The target is a DUF1844 domain-containing protein from Acidobacteriota.

Target sequence: MFDRQQAESAGPTPASTATSESPSNSASRAGSAEAPTFIGFVAGLVHSAATYLGLAPNPASGKTEVDLKAAQQMIEILSMLERKTKGNLTPEEERFLQNSLTDLRLTYVRVATSQR

Starting minibinder sequence: QSVIDIITIFSKYFTEIAKKGSSEEAAYEGLKKASRLLPKGGAPDYMVRGIFKYFESLYKAFYRAILRKRRRRRD

Predicted starting complex, target first:
């Protein structure tokens, strides 16, 4: 029997969720303080993905590292969000999410092919 | 101009600010500077504002966690 309790913590926030995020609970930290926006939430996921792709410094260490498995997971989460939100986004929100996924998919391939 | 490029610029500024343990005000000014360094004519305003707001919120959460550790630490 596989338990998902410990595997859901690859969060976009640098300190609160440590290293993993909850696949089934994608918005646990997005629902407070300063009226969150959809674009802000997506930006957090893109930030985490970019960090895993080695394009942004890890906030805890200040260094760039590549974790293609974690990057792929973040891209899959964003893809799921695109499907779940289809028809319910403003034009700006839709373009931001679409541009984000296009950028991440292209960058993932580029990093994966250059990692060796 | 890609979303990743904008996030990369902001994240570098955020990481440097976090390393220094800067005040919340200094972090906000650093983020404003980062927004001015974005490629001209490449990013719609809504995109930049959304990403800026994300990093602003991230820094506030990070800074408050630091203050909590300093106040409520185990002595």
């Amino acid at each position: 029997m596989f338990d998902r309790q410990q595997a859901e913590s690859a969060g976009p926030t640098p300190a609160s969720t440590a290293t993993s995020e909850s696949p089934s609970n994608s918005a646990s930290r997005a629902g407070s303080a300063e009226a969150p926006t959809f674009i802000g939430f997506v930006a957090g996921l893109v930030h985490s993905a970019a960090t895993y792709l080695g394009l942004a410094p890890n906030p805890a260490s200040g260094k760039t590292e590549v974790d293609l498995k974690a990057a792929q997971q973040m891209i899959e989460i964003l893809s799921m969000l695109e499907r779940k939100t289809k028809g319910n986004l403003t034009p700006e929100e839709e373009r931001f999410l679409q541009n984000s996924l296009t950028d991440l998919r292209l960058t993932y391939v580029r990093v994966a092919t250059s990692q060796r | 101009q890609s979303v990743i490029d904008i996030i990369t610029i902001f994240s570098k500024y955020f990481t440097e600010i976090a390393k220094k343990g800067s005040s919340e005000e200094a972090a906000y000014e650093g983020l404003k500077k980062a927004s001015r360094l974005l490629p001209k004519g490449g990013a719609p305003d809504y995109m930049v504002r959304g990403i800026f707001k994300y990093f602003e919120s991230l820094y506030k959460a990070f800074y408050r966690a630091i203050l909590r550790k300093r106040r409520r630490r185990r002595d």

All structures and binding outcomes here are computed predictions, not laboratory measurements.

## Candidate 1: Y46E

In this model, Y46E appears to leave the binder worse at binding the target than the starting design, our initial reference. Y46, in binder helix 3, rests against target I39, E92 and F96. Glutamate keeps only E92 of these and forms a salt bridge with target R95, while a shift in pose lets binder T8 hydrogen-bond to the backbone of target L55. The new polar contacts apparently cannot replace the packing of an aromatic ring.

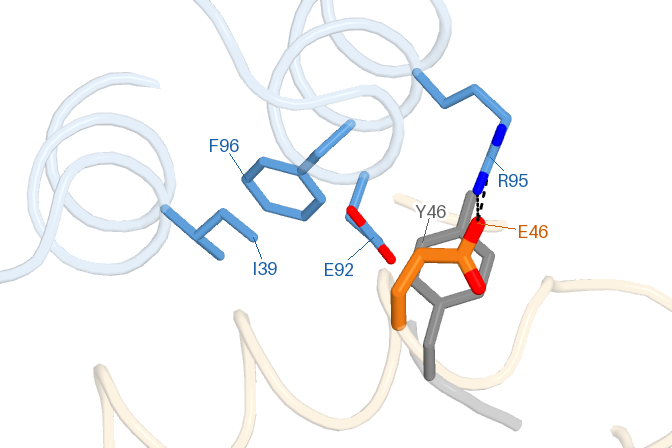
Y46E, with the old side chain in gray, the new one in orange, and target I39, E92, R95 and F96 in blue. Dashes in these pictures mark polar contacts in a single prediction; the text follows the consensus of the predictions, so the two can differ.

## Candidate 2: E56Q

Consider E56Q, which is predicted to improve binding. This change removes a negative charge from binder helix 3, and the pose shifts. Neither side chain touches the target consistently, so direct contacts do not explain the gain. E56Q is carried forward in the new reference.

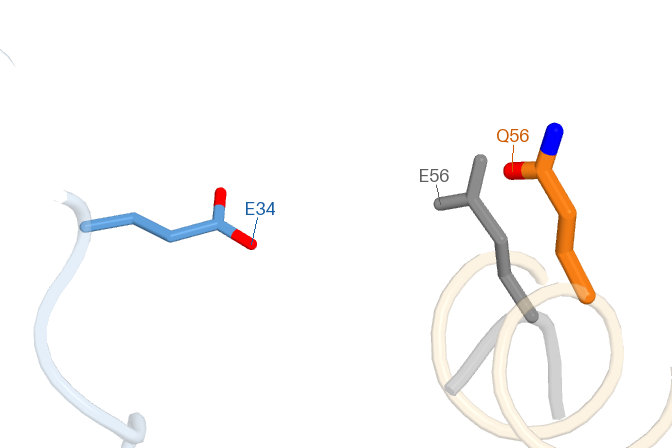
E56Q, shown with target E34.

## Candidate 3: Y46R

What Y46R does to predicted binding, relative to the reference, is reduce it sharply. Binder Y46 now lies against target I39 and E92. Arginine adds a salt bridge to E92 but gives up I39. As the binder moves, its I4 and F14 reach target L55 and P59, respectively, and its V3 leaves target N99 and S100. Neither charge seems a good substitute for the ring.

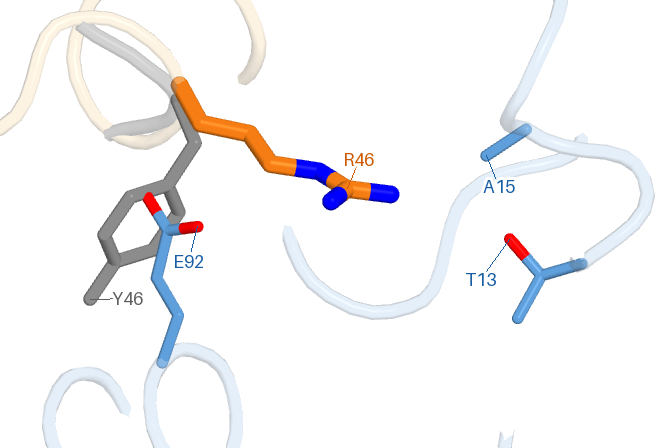
Y46R, with the old binder laid onto the new pose and target T13, A15 and E92 drawn.

## Candidate 4: M47L

Incorporating M47L is expected to reduce affinity. Both side chains at this helix 3 position meet target F96, but with leucine the pose changes and binder I51 loses its own contact with F96. Binder S11 gains a hydrogen bond to target H47. Leucine may preserve the local contact at the expense of neighboring packing.

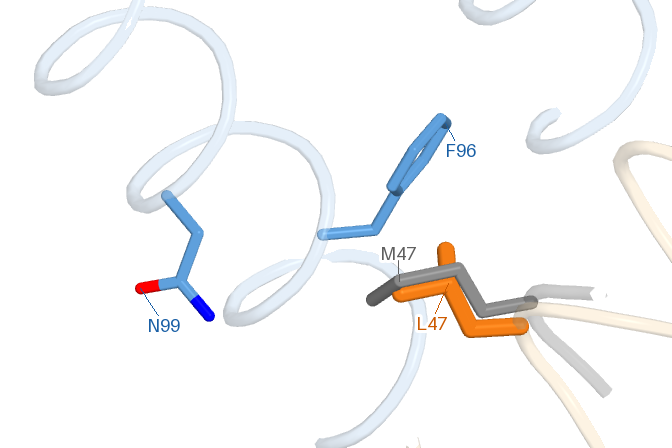
M47L, shown with target F96 and N99.

## Candidate 5: Y46Q

In this model, Y46Q appears to leave the binder much worse at binding the target. Glutamine retains target E92 but loses I39, and the altered pose again joins binder S11 to target H47 by a hydrogen bond. Since a neutral replacement also fares badly, the likely problem at this position is lost nonpolar surface more than added charge.

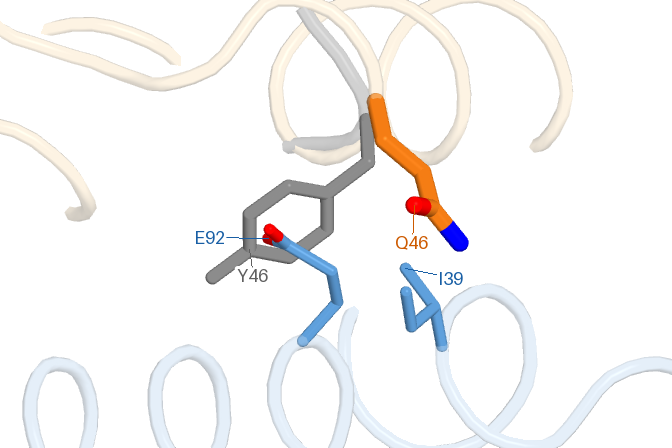
Y46Q, with the old binder superimposed on the new pose and target I39 and E92 drawn.

## Candidate 6: Y46A

Consider Y46A, which greatly worsens predicted binding. Alanine removes the whole ring that covers target I39 and E92, and the binder can no longer be placed reliably. This supports the reading that the tyrosine anchors this part of the interface.

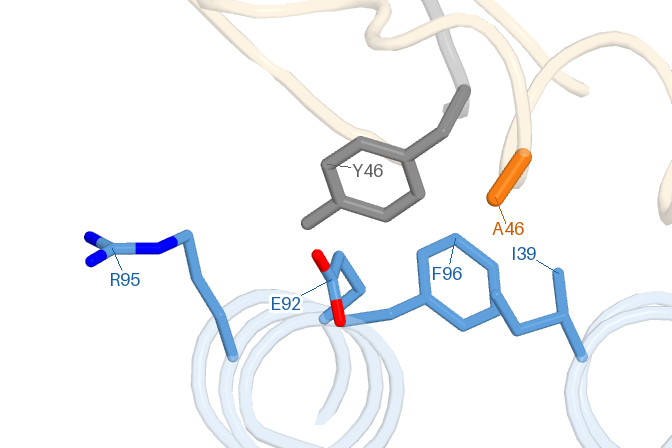
Y46A, shown with target I39, E92, R95 and F96.

## Candidate 7: Y54K

Relative to the reference, Y54K reduces modelled binding severely. Y54, in binder helix 3, lies across target A43, G44 and H47 and hydrogen-bonds to the histidine. Small residues such as alanine and glycine leave room for a flat ring to approach a helix closely. A flexible, charged lysine probably suits that surface poorly, although its pose is too uncertain to inspect.

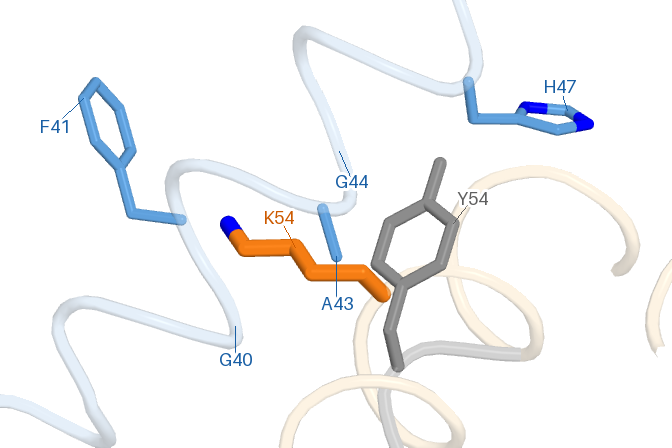
Y54K, shown with target G40, F41, A43, G44 and H47.

## Candidate 8: V3Y

Incorporating V3Y is predicted to cut affinity substantially. V3, in binder helix 1, nestles against target F96, N99 and S100 and makes a backbone hydrogen bond to D103. Tyrosine keeps F96 and N99 but loses both S100 and that bond, while the displaced binder gains a hydrogen bond from its S11 to target H47. The ring is probably too bulky for this site.

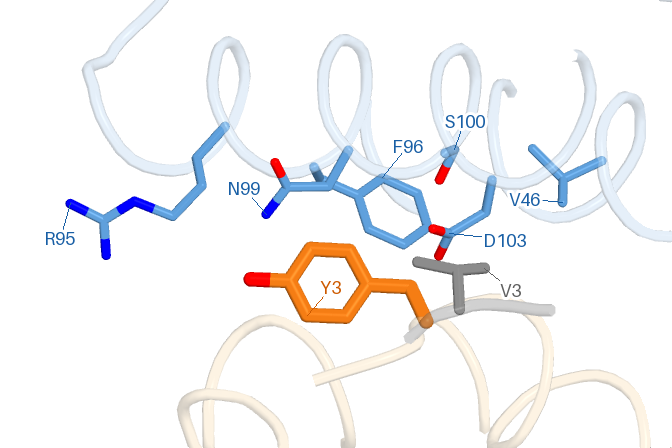
V3Y, shown with target F96, N99, S100 and D103 among its neighbors.

## Candidate 9: F55Y

In this model, F55Y appears to make the binder far worse at engaging the target. F55, in binder helix 3, sits against target H47. Tyrosine adds only a hydroxyl group, yet no dependable pose results. The site may lack either room for that group or a hydrogen-bonding partner to offset its burial.

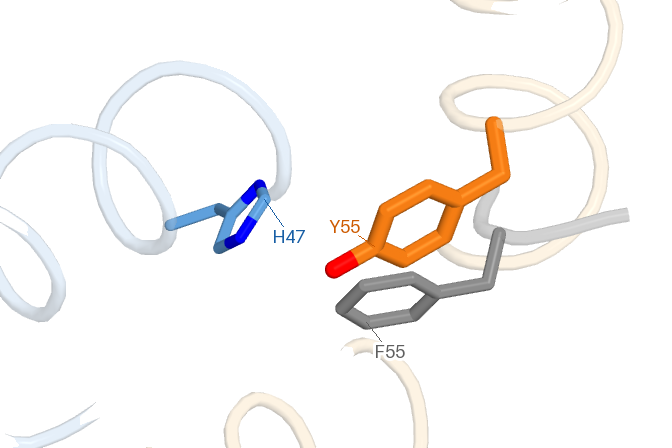
F55Y, shown with target H47.

## Candidate 10: Y54L

Consider Y54L, which weakens computed binding considerably. Leucine is hydrophobic, but it has neither the flat face that tyrosine presents to target A43, G44 and H47 nor a hydroxyl to bond with H47. As with lysine, the binder's placement becomes uncertain. Hydrophobicity alone seems insufficient, though these changes do not separate the value of the ring from that of the hydroxyl.

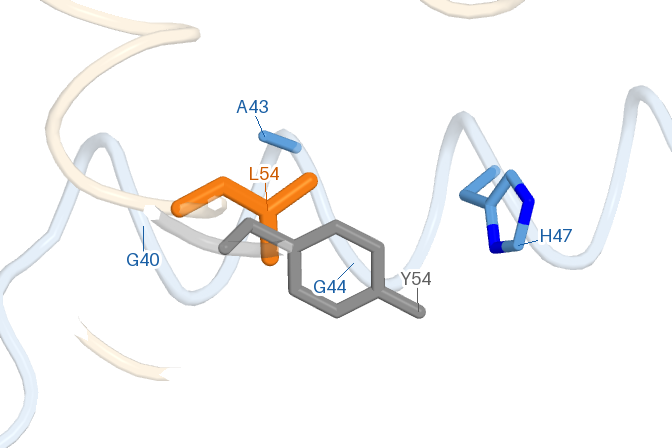
Y54L, shown with target G40, A43, G44 and H47.

## Candidate 11: M47T

What M47T does to predicted binding is essentially nothing, and the reference keeps methionine. Threonine still contacts target F96. In the adjusted pose, binder K53 forms a salt bridge with target E34, while binder V3 parts from target N99 and S100, effects that may cancel. Unlike leucine, threonine leaves binder I51 against target F96, which could explain why it is tolerated.

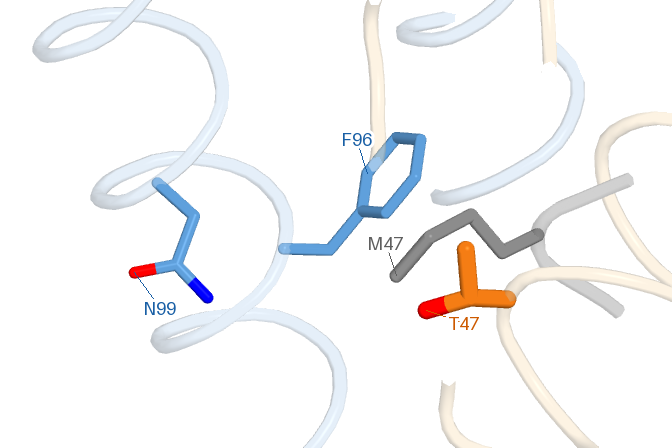
M47T, shown with target F96 and N99.

## Candidate 12: L58Q

Incorporating L58Q is expected to lower affinity greatly. L58, in binder helix 3, only grazes target H47, and glutamine makes no lasting target contact. The pose moves, and binder S11 hydrogen-bonds to target H47. So small a lost contact hardly explains the result. Leucine may instead help to hold the binder's own helices in position.

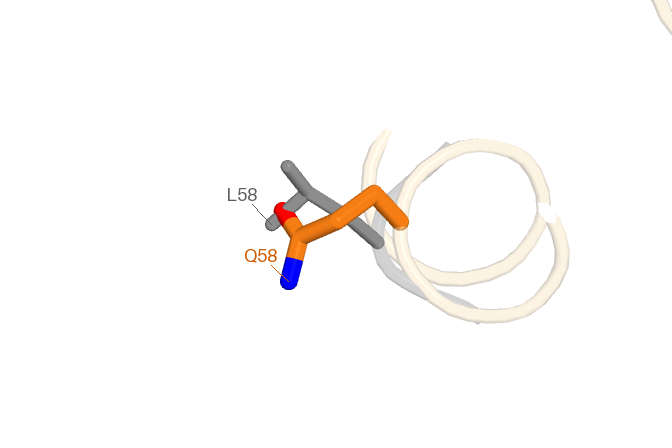
L58Q, with the old binder laid onto the new pose and no target residue near enough to draw.

## Candidate 13: I4E

In this model, I4E appears to leave the binder far less able to bind the target. In the reference, I4 of binder helix 1 fits against target D103, L104 and T107. The variant has no trustworthy pose, but glutamate would bring a negative charge beside an aspartate and a hydrophobic leucine, plausibly a poor match for both.

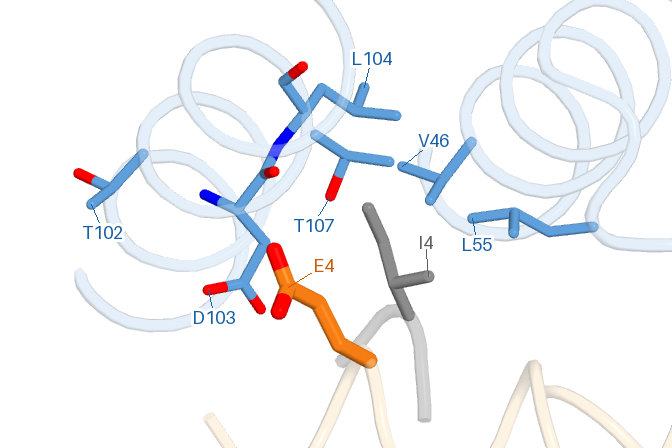
I4E, with the variant laid onto the earlier design's pose and target residues including D103, L104 and T107 drawn.

## Candidate 14: F55E

Consider F55E, which is predicted to worsen binding drastically. A carboxylate replaces the ring beside target H47, and the binder's position is left unresolved. Although glutamate can pair with histidine in principle, this result and F55Y together suggest a need for a wholly nonpolar side chain.

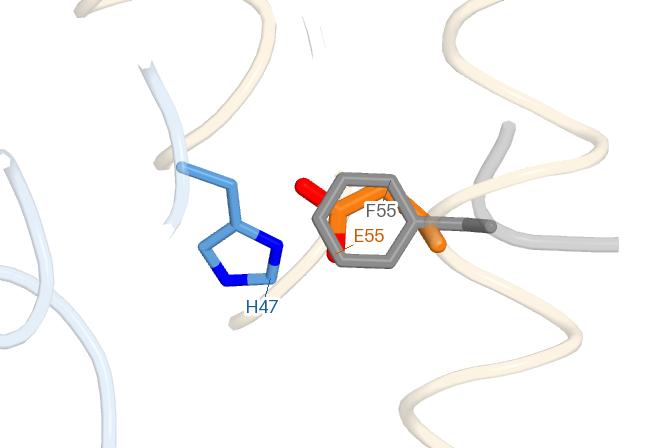
F55E, shown with target H47.

## Candidate 15: V3I

Relative to the reference, V3I improves predicted binding. Isoleucine preserves valine's contacts with target F96, N99 and S100 and the backbone hydrogen bond to D103. The pose also adjusts so that binder M47 reaches target R95. One extra carbon seems to fill the site better without the disruption seen with tyrosine. V3I joins E56Q in the reference.

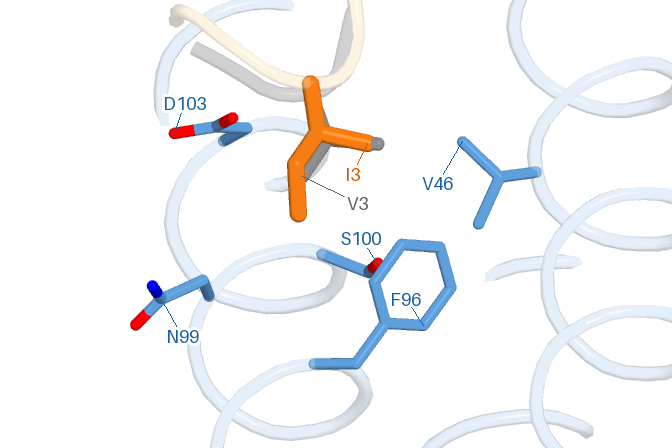
V3I, shown with target V46, F96, N99, S100 and D103.

## Candidate 16: L58R

Incorporating L58R is predicted to reduce affinity steeply. Arginine trades leucine's glancing contact with target H47 for an equally marginal one with P59. Binder Y54 gains target G40, but binder S2 loses its backbone hydrogen bond to target D103, and binder M47 loses target R95. As with glutamine, a polar side chain here may disturb the interface indirectly.

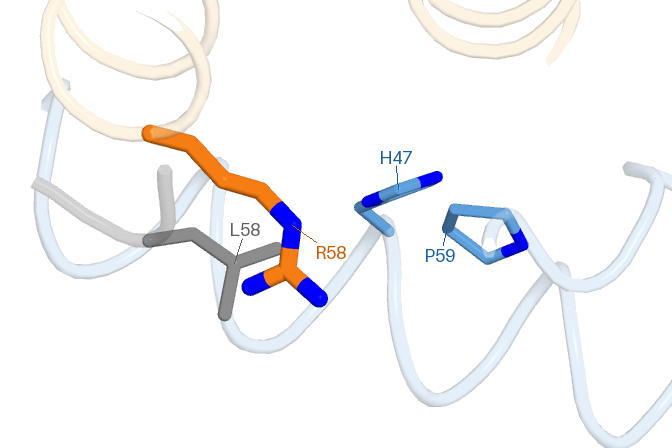
L58R, shown with target H47 and P59.

## The resulting design

The best design overall is V3I/E56Q. It is predicted to bind far better than the starting design, and its interface is modelled with confidence.

Final sequence: QSIIDIITIFSKYFTEIAKKGSSEEAAYEGLKKASRLLPKGGAPDYMVRGIFKYFQSLYKAFYRAILRKRRRRRD

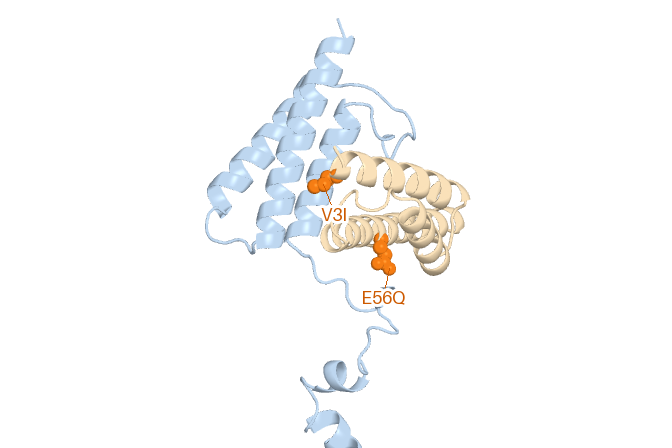
The final complex, with the target in pale blue, the binder in pale orange and the V3I/E56Q side chains as orange spheres.

## What the target wants

The predictions favor hydrophobic and aromatic packing from binder helices 1 and 3. In helix 1, they prefer isoleucine at position 3, against target F96, N99 and S100, and retain a nonpolar I4 beside target L104. The binder's first three residues make backbone hydrogen bonds to target D103. Binder I7 meets target V46 and H47, and binder T15 meets target P57, though neither position is tested.

In helix 3, the predictions favor three rings: Y46 against target I39 and E92, Y54 across target A43, G44 and H47, and F55 beside target H47. Methionine or threonine serves at binder position 47, sharing target F96 with binder I51. Glutamine is preferred to glutamate at binder position 56, and leucine is worth keeping at 58, despite little direct contact from either.

The same predictions argue against replacing those rings, putting tyrosine at binder position 3 or leucine at 47, and introducing a negative charge at 4 or a polar residue at 58. On this target, a new salt bridge or hydrogen bond is seldom predicted to repay the loss of well-fitted nonpolar packing.